# Shaping a nanobody against a Tox-URI2 protein

The target was a Tox-URI2 domain-containing protein from Bacillales, possibly a single domain of a longer chain. The binding site spanned a helical stretch and a loop near the C-terminus.

Target sequence: MNHGYEIYTKSGGKKNVVKVGISAGRLNKNGSSRRANKQVRKWNKQAGYEKYKSRVVQKKLKGRSKALRWEQGHVNRVYLKKAKLNKHRRPTPQKWRWY

Starting nanobody, 122 residues: QVQLQESGGGLVQAGGSLRLSCAASGNLDDFAVAGWYRQAPGKERELVAGIITGGSTGYADSVKGRFTISRDNAKNTVYLQMNSLKPEDTAVYYCAVSWTLTSVRPSDMDYWGQGTQVTVSS

The two are predicted to dock like this:
Amino acid sequence: MNHGYEIYTKSGGKKNVVKVGISAGRLNKNGSSRRANKQVRKWNKQAGYEKYKSRVVQKKLKGRSKALRWEQGHVNRVYLKKAKLNKHRRPTPQKWRWY
Amino acid sequence: QVQLQESGGGLVQAGGSLRLSCAASGNLDDFAVAGWYRQAPGKERELVAGIITGGSTGYADSVKGRFTISRDNAKNTVYLQMNSLKPEDTAVYYCAVSWTLTSVRPSDMDYWGQGTQVTVSS
């Protein structure tokens, strides 16, 4: 059972998604992602302040194929909404095509 | 778990109009793709019209200029306005949504409605 998450920044009230990820790990009791929180703590330590936040976007992604499909689709979605994805490596955003 | 309920189908004379509605039990803002599909007897289910997050729309060539898809997120409803109906538009019409922005292929849609019959008489 997998979950999908975002890591983002907010500056002047404007949200920017910097990374999309998936994890097979358990959620914390408050519904947050252990994997995302670990990455956020690391990046905030490097930044010297609370720059990054995370949220779980999708729960109960059964199996790796479904999780990977969600990850690609969500990357495409936030890219369409002009997210910079400036800490994201894979998968690469795809332009939407109707055919 | 999401449920979709189509309404607005029926019998109509050629040249007439119908408006289909698809009410979602979940929050439509969570879905990246919504679409209307149709299936005539003996044929494969085909995309009629789709709408994605951000508002971009796409239409089958056979319905361009006659059909309009729209969504109202406040009402959790997707609409298909069908004008200048032809006998060839006779089919069961299905509403579908996907939470991922990957494709409009029927196999990539996550939830389907039960369908509503549209019959266009000459």

Numbering is sequential along each chain, with no antibody scheme. The site's helical part ran from target Arg69 to Lys81, and its loop presented Trp96 and Trp98. Facing them were the nanobody's binding loops, CDR1, CDR2 and CDR3.

Every structure and binding outcome here was computed, and none was measured. A script made each candidate by replacing residues in the incumbent, the best design up to that point.

## CDR3 and CDR2 at the edges of the site

The first candidate changed binder Thr102 to Asp. The threonine, in CDR3, had only grazed target Arg69, Gly73 and Trp96. With aspartate in place, the binder was predicted to underperform the incumbent. No reliable bound structure emerged. Even with an arginine nearby, stripping water from a carboxylate may have cost more than it returned.

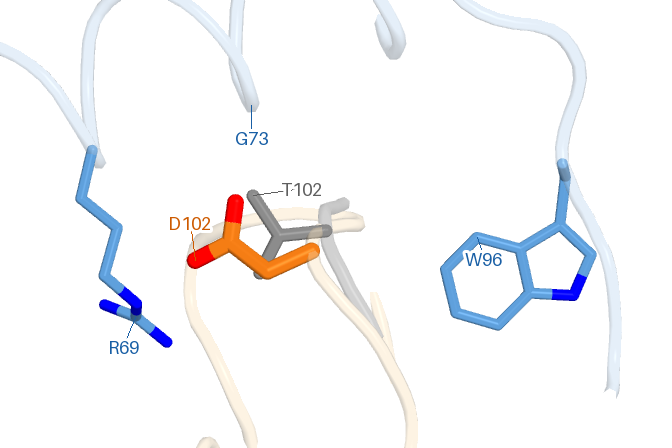
Binder Thr102 (gray) to Asp (orange), overlaid on the earlier design's pose, with target Arg69, Gly73 and Trp96 in blue. These views use one predicted model apiece and draw its polar contacts as dashes; a bond that most other predictions lack is treated as absent in the text.

Next came binder Gly50 to Ser, at a CDR2 position that brushed target Trp98. With serine, this binder was expected to grip the target less well, and glycine stayed. The candidate's placement was uncertain, so crowding by the added side chain is only a guess.

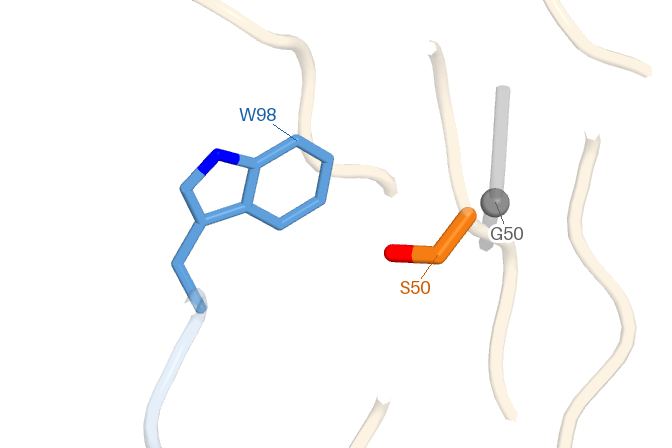
Binder Gly50 to Ser, with target Trp98.

## Along the target helix

One candidate combined binder Gly54 to Asp with Trp99 to Pro. The CDR2 glycine had no lasting contact, while the CDR3 tryptophan rested against target Trp70. The predicted affinity conferred by the pair exceeded the incumbent's, and both were carried forward.

Asp54 lay against target Leu80, and the Pro99 backbone hydrogen-bonded to target Arg77. Binder Thr100 gained packing with target Gly73 and His74, and binder Leu101 formed a backbone-to-backbone hydrogen bond with that glycine, although binder Asp110 lost its salt bridge to target Arg69. Proline restricts the backbone and may have settled CDR3 along the helix, but neither replacement was tried alone.

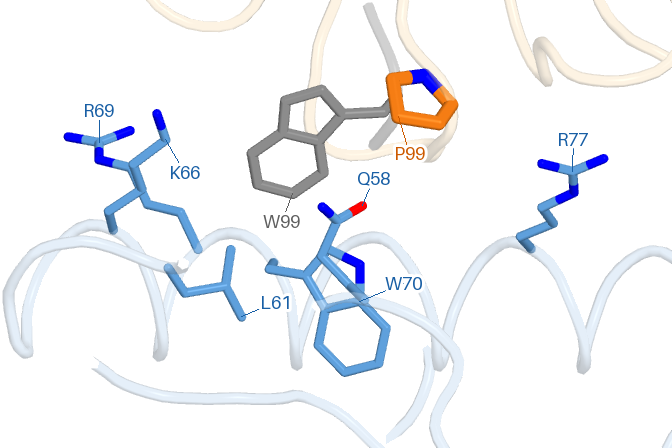
Binder Trp99 to Pro, with target residues including Arg69, Trp70 and Arg77.

Binder Thr102 to Leu revisited the threonine that skimmed target Arg69, Gly73 and Trp96. My read of the prediction was a probable gain in affinity, and this candidate became the incumbent. Leucine nestled against target Arg69, Gln72 and Gly73. Glycine leaves a shallow hollow on a helix, and leucine plausibly covered it while meeting the hydrocarbon stems of the neighboring side chains.

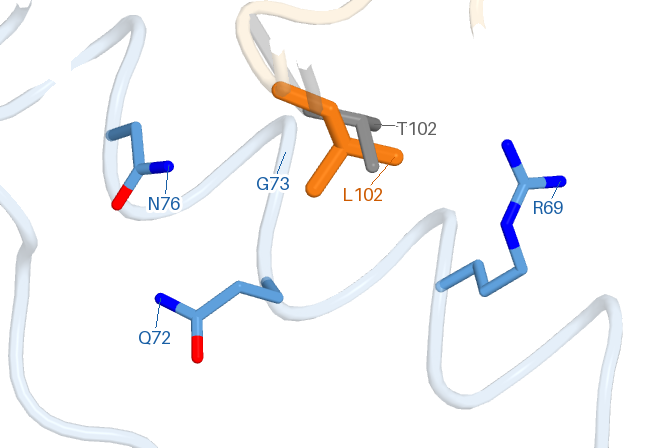
Binder Thr102 to Leu, with target Arg69, Gln72, Gly73 and Asn76.

## CDR2 between helix and loop

Binder Ile52 to Leu altered a side chain lodged against target Leu80, Trp96 and Trp98. With leucine in place, the binder matched the incumbent in predicted binding, so isoleucine remained. Leucine reached the same partners, suggesting that this hydrophobic patch accepted either branching pattern at that size.

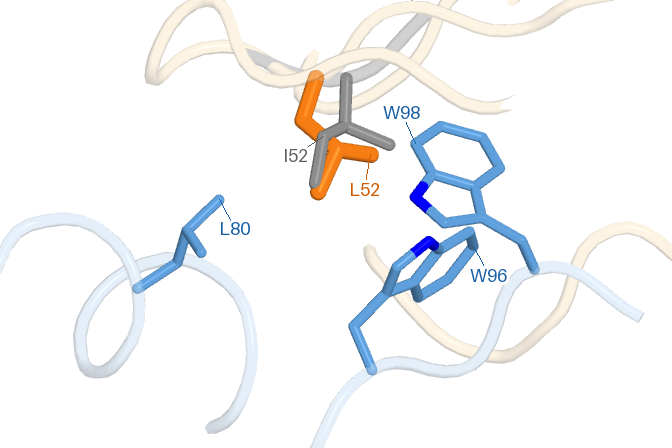
Binder Ile52 to Leu, with target Leu80, Trp96 and Trp98.

## CDR3 over target Gly73

Binder Leu102 to Gln put a polar amide where leucine had met target Arg69, Gln72 and Gly73. The modelled grip was weaker, and leucine was retained. Glutamine hydrogen-bonded to the backbone of target Arg69, which apparently did not repay the loss of nonpolar packing.

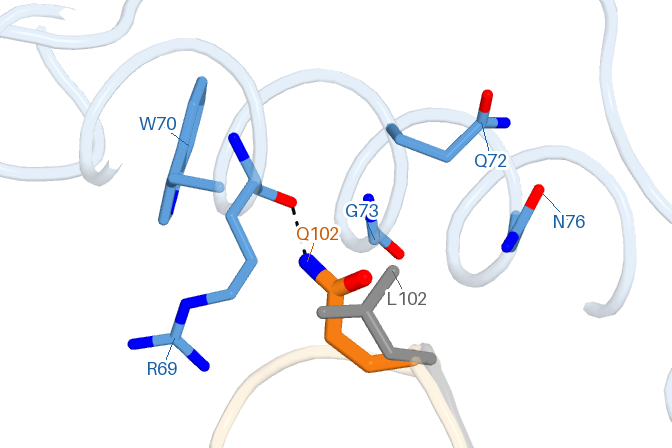
Binder Leu102 to Gln, with target Arg69, Trp70, Gln72, Gly73 and Asn76.

Another candidate paired binder Pro99 to Leu with Leu102 to Phe. The proline's backbone had bonded to target Arg77, while the leucine covered target Arg69, Gln72 and Gly73. The pair's computed affinity trailed the incumbent's, and neither was kept. Both new residues preserved those interactions, so the contacts did not explain the decline. A looser loop or an awkwardly large ring could have contributed.

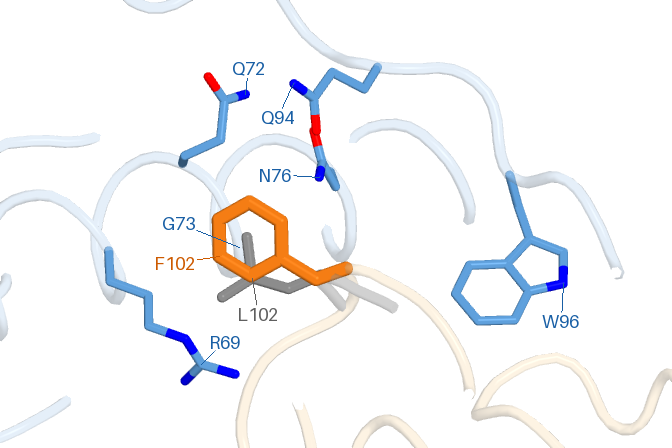
Binder Leu102 to Phe, with target residues including Arg69, Gln72 and Gly73.

## Around the tryptophan loop

Binder Thr57 to Ile changed a CDR2 residue that, in the incumbent, scarcely reached target Trp98. The prediction suggested probably no real difference in affinity, and threonine stayed. Isoleucine made equally faint contact, so its extra hydrophobic surface presumably had little to cover.

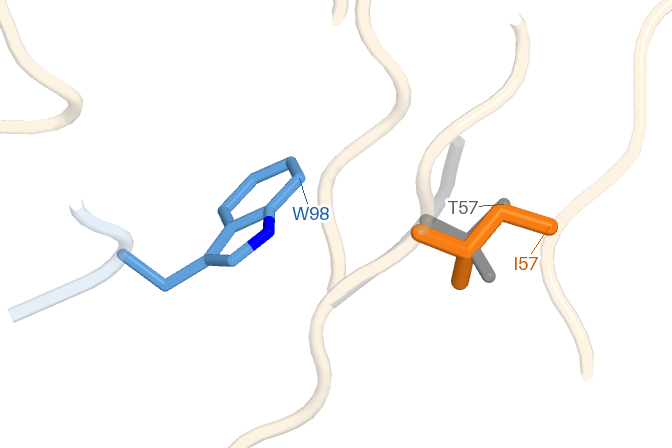
Binder Thr57 to Ile, with target Trp98.

In CDR3, binder Ser103 to Ile replaced a small residue that lightly touched target Trp96. With isoleucine in place, the binder was predicted to fall far short of the incumbent and was set aside. It had no dependable bound arrangement. Serine's small size may have mattered to the shape or fit of CDR3, despite its limited contact.

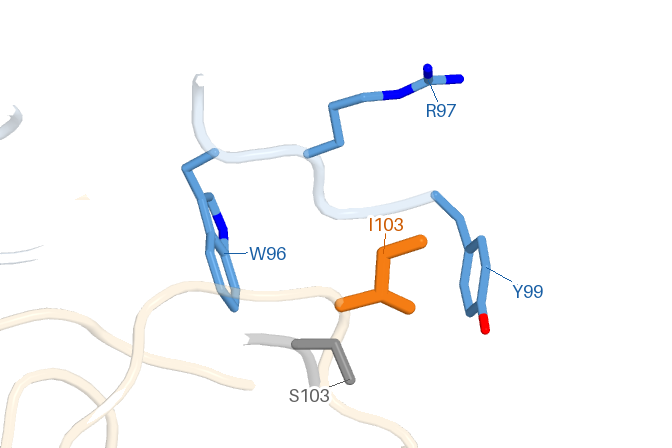
Binder Ser103 to Ile, overlaid on the earlier design's pose, with target Trp96, Arg97 and Tyr99.

Binder Leu101 to His came next. The leucine's side chain lay against target Asn76, Arg77, Leu80 and Trp96, and its backbone hydrogen-bonded to target Gly73 and Asn76. With histidine, this binder was expected to grip far less well, leaving the incumbent unchanged. The complex could not be modelled with confidence. A flat, polar ring was probably a poor substitute for an aliphatic group wedged between helix and loop.

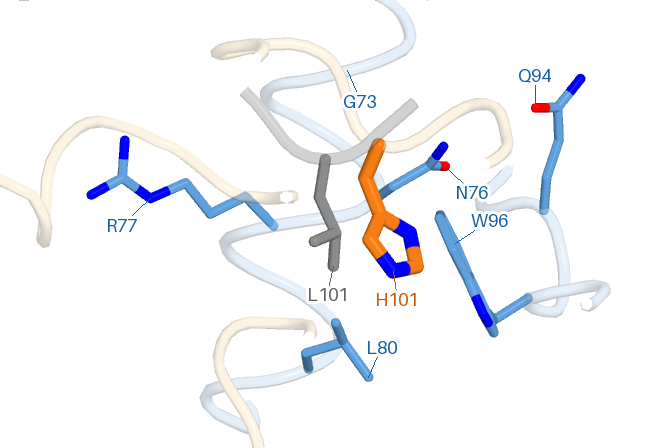
Binder Leu101 to His, with target residues including Asn76, Arg77, Leu80 and Trp96.

Binder Ile52 to Met returned to the CDR2 contact with target Leu80, Trp96 and Trp98. The predicted affinity lagged far behind the incumbent's, so isoleucine stayed. There was no trustworthy structure to inspect. Since leucine had been tolerated, hydrophobicity alone seemed insufficient: the patch may have needed a compact, branched shape that the longer, more flexible methionine lacked.

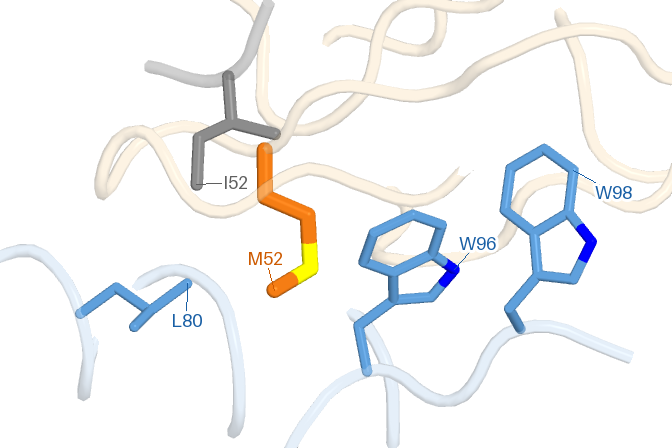
Binder Ile52 to Met, with target Leu80, Trp96 and Trp98.

Binder Gly58 to Phe added a ring where CDR2 had just skirted target Trp98. I read the computed result as probably no real change in affinity, and glycine was retained. Phenylalanine did lean against target Trp98 and Tyr99. Why that brought no benefit was unclear, though packing at an exposed rim can be worth little.

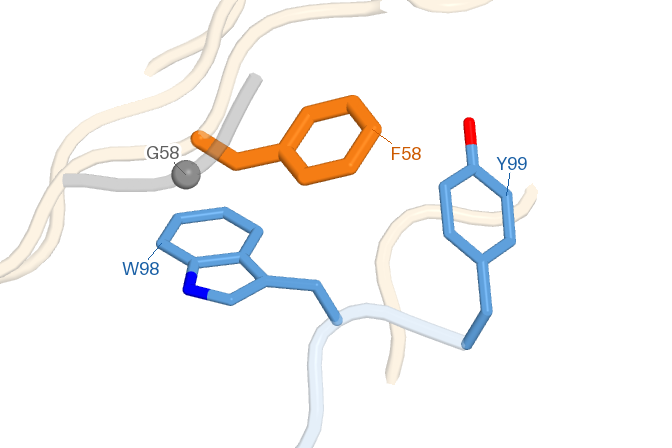
Binder Gly58 to Phe, with target Trp98 and Tyr99.

## The middle of CDR3

Binder Thr100 to Leu replaced a residue that by then sat against target Trp70, Gly73 and His74. With leucine in place, the binder was predicted to outperform the incumbent and took its place. Leu100 contacted target Arg69, Trp70 and Gly73. That arginine also gained a hydrogen bond from the backbone of binder Asp108 and recovered its salt bridge with binder Asp110. The larger nonpolar side chain may have fitted the helix better while positioning the rest of CDR3 for those polar contacts.

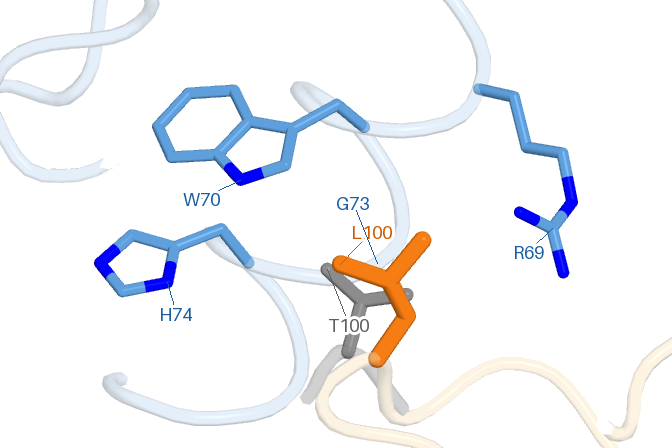
Binder Thr100 to Leu, with target Arg69, Trp70, Gly73 and His74.

Binder Ser103 to Asn kept a polar group at the position that grazed target Trp96. With asparagine, the modelled grip was far weaker, and serine remained. Asn103 pressed against target Tyr99, and binder Ser56 and Thr57 gained hydrogen bonds to target Trp98. Meanwhile, binder Ile52 lost its packing with target Leu80, as did binder Thr53 with target Lys81. The added bulk may have tilted CDR2 away from the helix, and a size limit would also fit the isoleucine result.

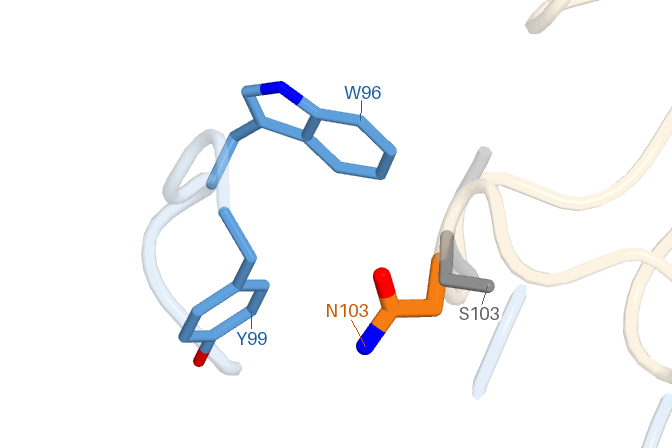
Binder Ser103 to Asn, with target Trp96 and Tyr99.

Binder Leu101 to Gly removed the side chain touching target Asn76, Arg77, Leu80 and Trp96. The expected affinity fell far below the incumbent's, and the candidate was dropped. Glycine kept only a glancing contact with target Trp96, and the position's backbone hydrogen bonds disappeared. Other binder residues found new partners, but Ile52 and Asp54 left target Leu80, and Leu100 left target Trp70. Together with the histidine result, this suggested that Leu101 anchored the surrounding interface.

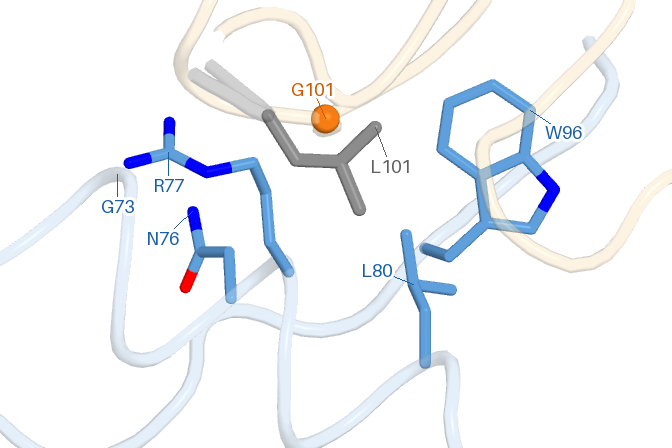
Binder Leu101 to Gly, with target Gly73, Asn76, Arg77, Leu80 and Trp96.

## CDR1 beside target Arg77

Binder Ala32 to Gly removed a methyl group from a CDR1 residue resting on target Arg77. My read of the prediction was a likely gain in affinity, and the replacement was kept. Glycine hardly met the arginine, while binder Thr53 gained packing against target Leu80. The extra room or backbone freedom may have let neighboring CDR2 settle onto the helix.

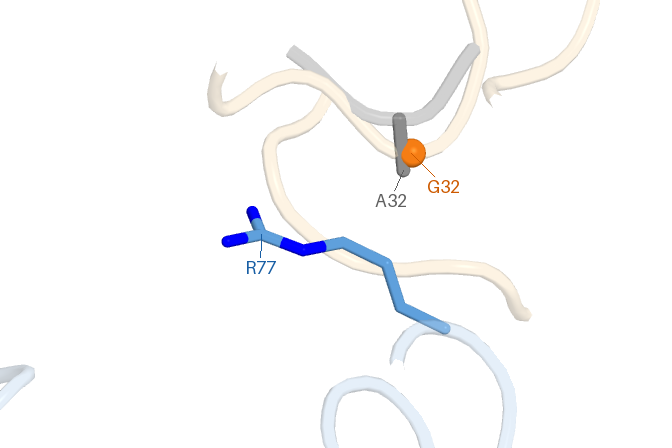
Binder Ala32 to Gly, with target Arg77.

## The whole interface

That candidate was the best overall, carrying Ala32 to Gly, Gly54 to Asp, Trp99 to Pro, Thr100 to Leu and Thr102 to Leu. It was predicted to bind far better than the starting nanobody, with a confidently modelled interface.

Final sequence: QVQLQESGGGLVQAGGSLRLSCAASGNLDDFGVAGWYRQAPGKERELVAGIITDGSTGYADSVKGRFTISRDNAKNTVYLQMNSLKPEDTAVYYCAVSPLLLSVRPSDMDYWGQGTQVTVSS

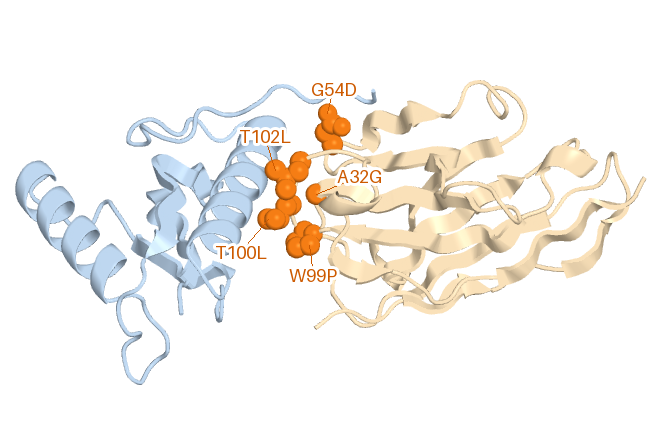
The final complex, with the target in pale blue, the binder in pale orange and side chains that differ from the start as orange spheres.

The predictions favored a run of leucines at binder positions 100 to 102, laid around target Gly73, with Leu101 bridging the helix and target Trp96. Polar contacts framed this patch: the backbones of binder Asp30 and Pro99 bonded to target Arg77, while binder Asp108 and Asp110 engaged target Arg69. Binder Val33 and Val104 helped cover the tryptophan loop, and position 52 fared best with a branched aliphatic residue, isoleucine or leucine. Binder Pro99 and Asp54 were favored as a pair.

Elsewhere on the binder, the predictions preferred small residues, with glycine at 32 and 50 and serine at 103, and gave no reward for hydrophobic bulk at 57 or 58. They argued against aspartate or glutamine at 102, and most strongly against histidine or glycine at 101, methionine at 52, and larger side chains at 103.